# Substitutions in a minibinder against a bacterial pyrophosphokinase

The target was bacterial 2-amino-4-hydroxy-6-hydroxymethyldihydropteridine pyrophosphokinase.

Target sequence: MVLGRTIYLSLGSNLGDRAADMRRAVEALGPAGVRVARQSSLYVTEPVDFPAQHWFLNCVLEAETNLMPRQLLHAVQEIERALGRKKMVRGGPRAIDIDILLYGSSVVRAAELEVPHPRMAERRFVLVPLAEIAPTLRHPILHQTIAELLAETPDRSRVRPWHEQSR

Starting binder sequence: NSDEPQTIIEFLFEVGPKDKKPKKVAVYAVINEEGKTPFILLADGKTPVIGYSSEKMSEKELRKRAKELAKKYFGAPVKSLN

Predicted structure:
């Protein structure tokens, strides 16, 4: 028996060809059982942990999956491993980082996984792209829309749309 | 109702004797705010199973039930990992 769920993922990269690594991660999700339905714009975002780092590219994905939380966690970790060569430093540069933000309207308590992501309401690099694609979605614990969370977040880090060279 | 928030608790077990490559198995308890039908799925590998209960259960009782399901579907012994 299979139960489909709408999920939200946050993707980030601040090492190497960031846009290419994010595209590769998106392409890897389908074969892993996570069908991407919508993707936000890419955003250039201010690093928090190591101020001397290059800025991140971030986006948020809306996707469909039949994976249970542990399977979903393993799938995204396999993609990170396959793409990452420099994720040995905590908080440092990463080829790709994939966070699970929301798993339907559920609160998930699992070994190595908490959903809703415990820091999402404090992160503009999550809230800005998520508000682009799902502004009226309600957080299942905080009972606020994503747009409301963005307006109230204490995070002051800069988040700007990333501009491609073509128009 | 599928539009109500649910809590999903993962119970993680190791199943089978150590000399036969024991498996790691996740059993989920799905708890709605109505509190009447905790919904337990076994979802590791390829054989998810749905369990139902008409009782509201504590987390301790749900863990005991999850362990019994793991034993039923994957055999013994069963050791909690979380």
């Amino acid at each position: 028996m299979v139960l489909g769920r709408t999920i939200y993922l946050s993707l980030g990269s601040n090492l190497g060809d960031r846009a290419a690594d994010m595209r590769r991660a998106v392409e890897a999700l389908g074969p892993a059982g996570v069908r991407v339905a919508r993707q936000s714009s890419l955003y250039v975002t201010e690093p928090v942990d190591f101020p001397a780092q290059h800025w991140f590219l971030n986006c948020v994905l809306e996707a469909e999956t039949n994976l249970m939380p542990r399977q979903l966690l393993h799938a995204v970790q396999e993609i990170e491993r396959a793409l990452g060569r420099k994720k040995m430093v905590r908080g440092g540069p990463r080829a790709i980082d994939i966070d699970i933000l929301l798993y339907g309207s559920s609160v998930v308590r699992a070994a190595e996984l908490e959903v809703p992501h415990p820091r999402m309401a404090e992160r503009r690099f999550v809230l800005v792209p998520l508000a682009e694609i799902a502004p009226t979605l309600r957080h299942p614990i905080l009972h606020q829309t994503i747009a409301e969370l963005l307006a109230e977040t204490p995070d002051r880090s800069r988040v700007r749309p990333w501009h491609e060279q073509s128009r | 109702n599928s539009d109500e928030p649910q809590t999903i608790i993962e119970f993680l077990f190791e199943v089978g004797p150590k000399d036969k490559k024991p498996k790691k198995v996740a059993v989920y308890a799905v708890i709605n705010e109505e509190g009447k039908t905790p919904f337990i799925l076994l979802a590791d590998g390829k054989t998810p199973v749905i369990g139902y209960s008409s009782e509201k259960m504590s987390e301790k009782e749900l863990r005991k039930r999850a362990k019994e399901l793991a034993k039923k579907y994957f055999g013994a012994p069963v050791k909690s990992l979380n």

All structures and binding outcomes here were computed, and they describe predicted interfaces that no experiment has tested.

## Variant 1

The binder substitutions p.Pro5Ile + p.Thr7Asn + p.Glu10Gln + p.Leu12His made predicted binding far weaker than in the starting design, which remained the incumbent. On the binder's first strand, Glu10 had formed a salt bridge with target Arg70, and Leu12 had rested against the same arginine. Losing that charge and nonpolar support may have mattered, but the variant could not be placed reliably.

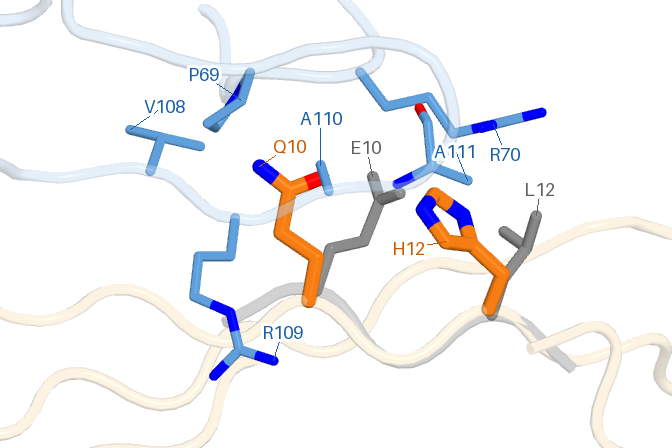
Binder p.Glu10Gln + p.Leu12His overlaid on the earlier pose, with old side chains gray, new ones orange, and target residues, including Arg70 and Arg109, blue. Dashes in these pictures mark polar contacts in a single prediction; a bond that most other predictions lack is treated as absent in the text.

## Variant 2

Predicted affinity decreased sharply with p.Thr7Ile + p.Lys79Glu. Binder Thr7 had only grazed target Val107 and Arg109, and Lys79, on the binder's fifth strand, had made no lasting contact. The variant's pose was uncertain, and these contacts did not explain the loss.

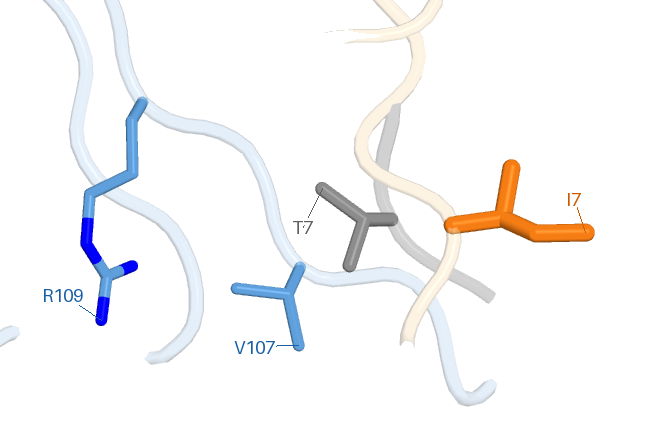
Binder p.Thr7Ile beside target Val107 and Arg109.

## Variant 3

The combination p.Thr7His + p.Glu10Arg + p.Ile50Trp was predicted to diminish binding greatly. No dependable pose emerged. Arginine in place of binder Glu10 could have repelled target Arg70, while tryptophan may have been too bulky where binder Ile50, on the fourth strand, had met target Met1.

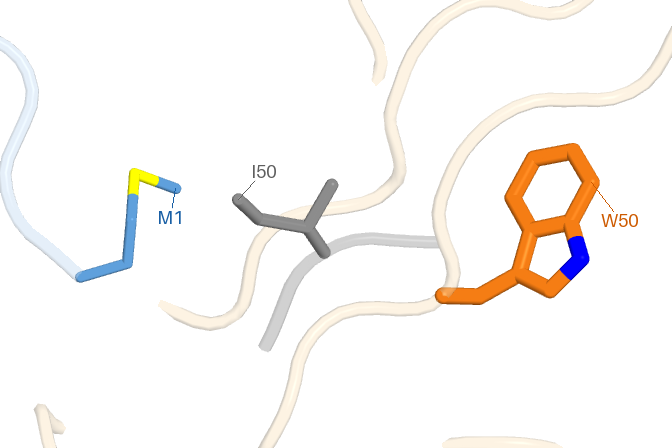
Binder p.Ile50Trp overlaid on the earlier pose, near target Met1.

## Variant 4

With p.Glu10Leu + p.Leu12Ile + p.Leu41Phe + p.Glu59Ala, predicted binding was severely reduced. The binder lost two salt-bridging acids: Glu10, which had paired with target Arg70, and the helical Glu59, which had paired with target Arg109. Phenylalanine also added bulk where binder Leu41 had touched target Met68. Any of these could have contributed, and the resulting placement was unreliable.

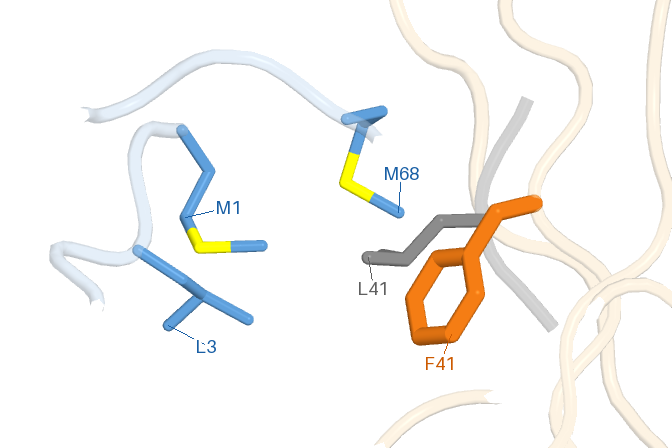
Binder p.Leu41Phe overlaid on the earlier pose, with target Met1, Leu3 and Met68.

## Variant 5

Predicted binding was weaker with p.Ile8Met + p.Ile9Trp + p.Ala26Tyr + p.Glu59Gln. Like Ile8, binder Met8 lay against target Tyr103, Ser106 and Val108 and made backbone hydrogen bonds to Val107 and Arg109, and it also reached target Pro69. Binder Trp9 and Tyr26 made fuller contact with target Arg109 and Arg70, respectively. However, the binder's Glu59 salt bridge and Leu12 contact disappeared, perhaps outweighing the added packing.

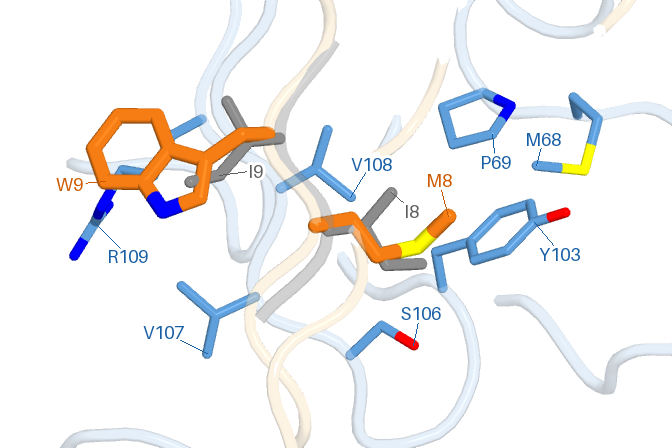
Binder p.Ile8Met + p.Ile9Trp with target Pro69, Tyr103, Val108 and Arg109.

## Variant 6

The substitutions p.Ile8Val + p.Glu10Arg + p.Ile50Leu + p.Asn82Lys brought a large decrease in predicted affinity. The complex could not be modelled with confidence. Charge reversal opposite target Arg70 was again a plausible cause, and the shorter binder Val8 offered less surface to target Tyr103 and Val108.

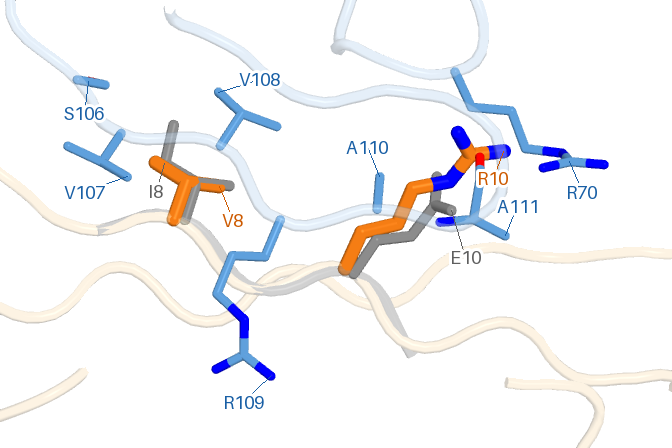
Binder p.Ile8Val + p.Glu10Arg overlaid on the earlier pose, with target Arg70 and Ser106 through Ala111.

## Variant 7

For p.Ile8Glu + p.Glu10Tyr + p.Ala43Leu, predicted binding was much weaker. This variant put a charge where binder Ile8 had occupied a largely nonpolar patch, and removed the acid facing target Arg70. Burying a carboxylate is costly, although without a trustworthy pose that explanation remained tentative.

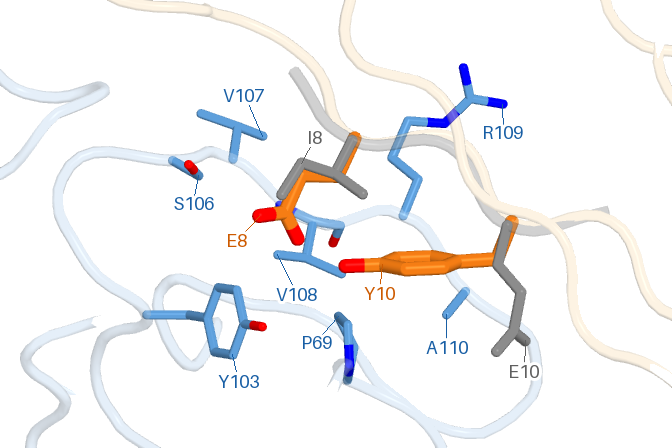
Binder p.Ile8Glu + p.Glu10Tyr overlaid on the earlier pose, with target Pro69, Tyr103 and Val108.

## Variant 8

Introducing p.Thr7Arg + p.Ile8Leu + p.Ala43Met greatly reduced predicted binding. The pose was unresolved even though binder Glu10 remained. Leucine favors strands less than the β-branched isoleucine does, so pairing with the target strand may have suffered. Binder Arg7 could also have repelled target Arg109.

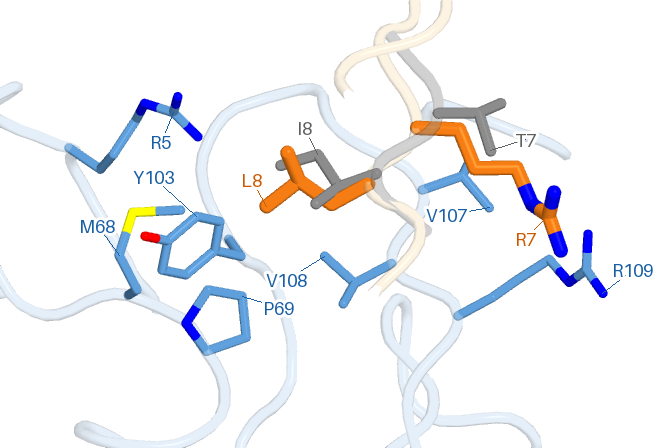
Binder p.Thr7Arg + p.Ile8Leu overlaid on the earlier pose, with target Tyr103, Val107 and Arg109.

## Variant 9

The pair p.Ala26Leu + p.Glu59Gln was predicted to diminish binding. On the binder's second strand, Leu26 leaned against target Arg70, which alanine had only brushed. As in variant 5, binder Leu12 lost contact with that arginine, and the salt bridge to target Arg109 vanished. A larger residue 26 may have displaced Leu12, but neither variant separated this from the lost charge.

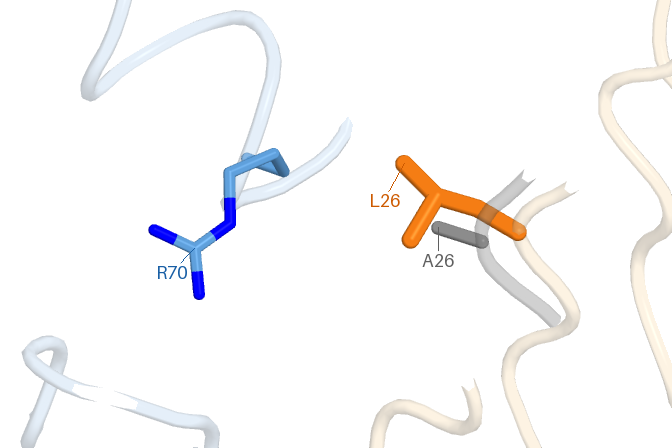
Binder p.Ala26Leu beside target Arg70.

## Variant 10

Predicted affinity increased with p.Ser2Asp + p.Pro5Thr + p.Gln6Glu + p.Lys71Glu, and this variant became the incumbent. In the loop before the binder's first strand, Glu6 kept glutamine's backbone hydrogen bond to target Val107. It added a salt bridge to target Arg5, plus packing and a hydrogen bond with target Ser106. Binder Thr5 only skimmed the target, and Asp2 and Glu71 made no persistent contact. Glu6 was thus the likeliest contributor, though it was not tested alone.

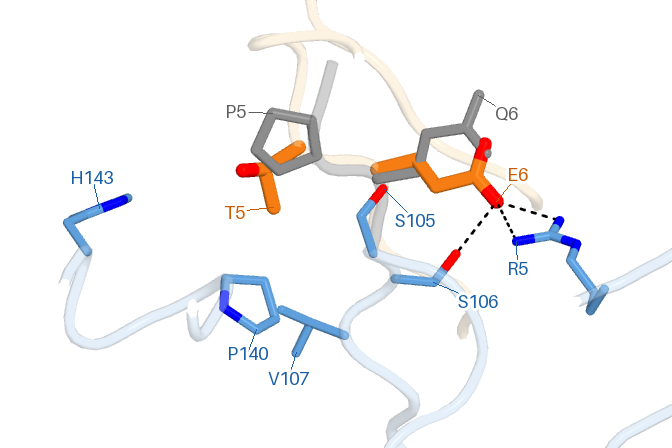
Binder p.Pro5Thr + p.Gln6Glu with target Arg5, Ser106, Val107 and Pro140.

## Variant 11

Adding p.Lys24Glu + p.Pro48Thr improved predicted binding, and both were carried forward. Lys24, on the binder's second strand, had lacked a stable partner, whereas Glu24 formed a salt bridge with target Arg70. Binder Thr48 made no lasting contact, and Glu10 lost a hydrogen bond to the backbone of target Ala111. Better charge matching around the arginine plausibly outweighed that loss.

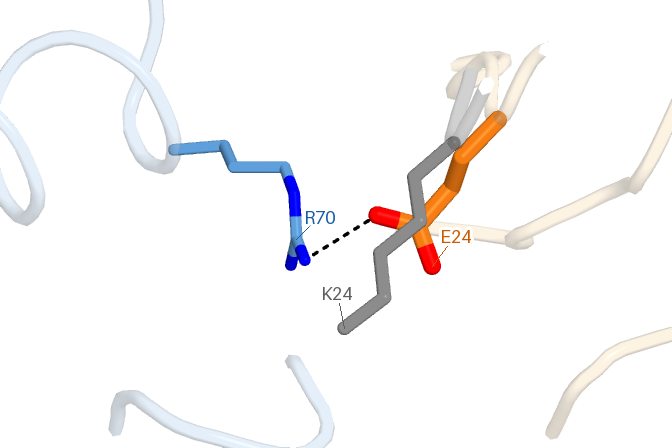
Binder p.Lys24Glu beside target Arg70.

## Variant 12

After p.Thr5Val + p.Glu24His, predicted binding was essentially unchanged, so variant 11 remained the incumbent. Binder Val5 settled against target Pro140, which threonine had only grazed, while His24 gave up the salt bridge to target Arg70. The effects may have cancelled, or both may have been small.

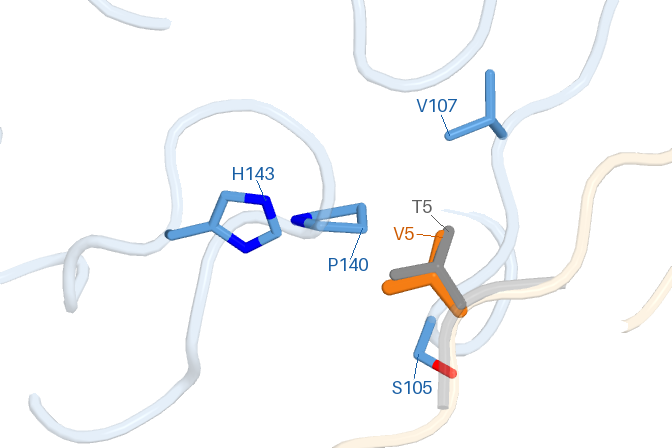
Binder p.Thr5Val with target Ser105, Val107, Pro140 and His143.

## Variant 13

Predicted affinity fell steeply with p.Glu6Ala + p.Glu10Arg + p.Tyr28His + p.Leu42Ile. Acids facing target Arg5 and Arg70 were removed together. Also replaced were binder Tyr28, which had contacted target Met68 and Pro69 and hydrogen-bonded to the Arg70 backbone, and binder Leu42, which had touched target Gln71. No reliable pose remained, and no single cause could be assigned.

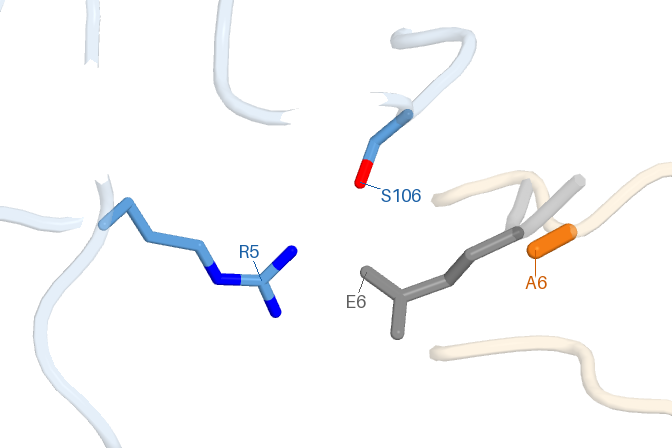
Binder p.Glu6Ala overlaid on the earlier pose, with target Arg5 and Ser106.

## Variant 14

The set p.Glu10Phe + p.Glu24Gln + p.Ala26Lys + p.Ile40Arg left predicted binding far weaker. Target Arg70 lost both acidic partners, and binder Lys26 introduced a positive charge nearby. Repulsion was a reasonable inference, although the variant's placement was uncertain.

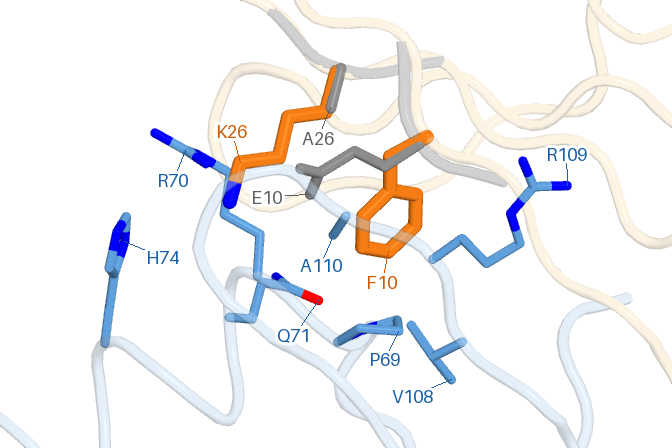
Binder p.Glu10Phe + p.Ala26Lys overlaid on the earlier pose, with target Arg70, Gln71 and His74.

## Variant 15

With p.Glu10Val + p.Leu12Gln, predicted affinity decreased. Binder Val10 preserved contact with target Arg70 and Ala110 and the backbone hydrogen bond to Arg109, but could not form the salt bridge. Binder Gln12 stayed against target Arg70 and added a hydrogen bond, while binder Thr47 lost contact with target Met68. The neutral hydrogen bond apparently did not make up for these losses.

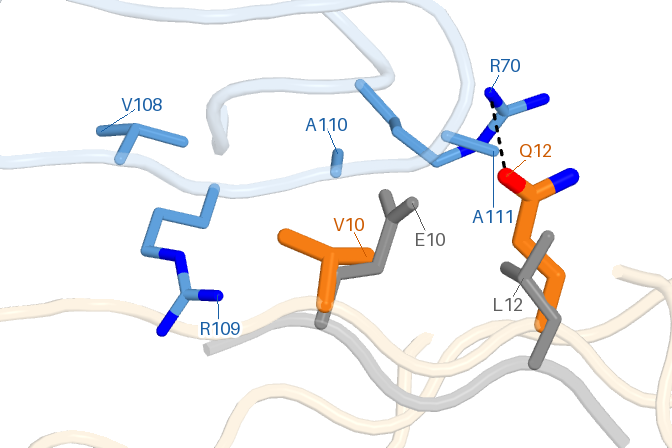
Binder p.Glu10Val + p.Leu12Gln with target Arg70, Arg109 and Ala110.

## Variant 16

The substitutions p.Thr5Pro + p.Thr7Ile + p.Gly16Phe were predicted to boost binding, giving a new incumbent. Restored binder Pro5 nestled against target Val107, which threonine had only brushed, and may have stiffened the loop. Binder Ile7 remained peripheral, and Phe16, in another loop, had no regular target partner, so contacts explained little of the gain. Since p.Thr7Ile had also appeared in variant 2, its effect could not be read from either outcome.

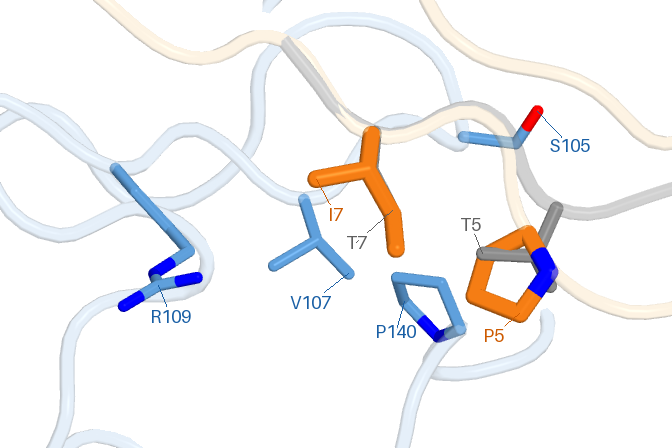
Binder p.Thr5Pro + p.Thr7Ile with target Ser105, Val107, Arg109 and Pro140.

## Variant 17

Predicted binding was greatly reduced by p.Glu6Leu + p.Ile9Glu + p.Tyr28Thr + p.Val49Met. No credible pose was obtained. Binder Leu6 could not reproduce glutamate's polar contacts with target Arg5 and Ser106, and binder Thr28 was probably too short to replace tyrosine. Binder Val49's contact with target Met1 may also have been disturbed.

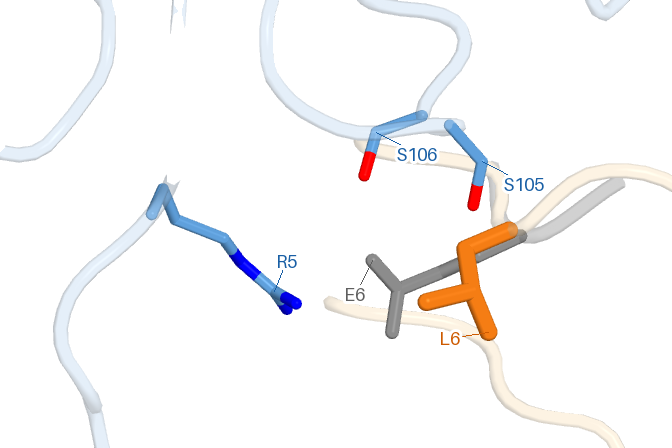
Binder p.Glu6Leu with target Arg5, Ser105 and Ser106.

## The final design and the target's preferences

Variant 16 was the best design overall, with far stronger predicted binding than the start. Its net substitutions were p.Ser2Asp + p.Gln6Glu + p.Thr7Ile + p.Gly16Phe + p.Lys24Glu + p.Pro48Thr + p.Lys71Glu.

Final binder sequence: NDDEPEIIIEFLFEVFPKDKKPKEVAVYAVINEEGKTPFILLADGKTTVIGYSSEKMSEKELRKRAKELAEKYFGAPVKSLN

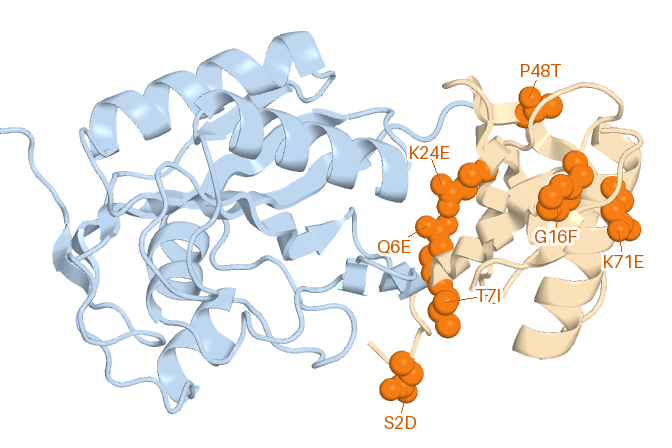
The final complex, with the target pale blue, the binder pale orange, and side chains differing from the start as orange spheres.

The predictions favored a binder whose residues 6, 8 and 10 paired through the backbone with target Val107 and Arg109, with a nonpolar, β-branched Ile8 against target Tyr103 and Val108. They also favored acids opposite the target's arginines: binder Glu6 for Arg5, and binder Glu10 and the more dispensable Glu24 for Arg70. The binder's aliphatic Leu12 and aromatic Tyr28 covered the target from Met68 to Arg70, while binder Pro5, Leu42, Thr47 and Val49 supplied further packing.

The predictions disfavored variants that removed binder Glu6 or Glu10, placed positive charge near target Arg70, replaced binder Ile8 or Tyr28, or enlarged binder Ala26 while neutralizing Glu59. Because every variant combined substitutions, each preference remained an inference.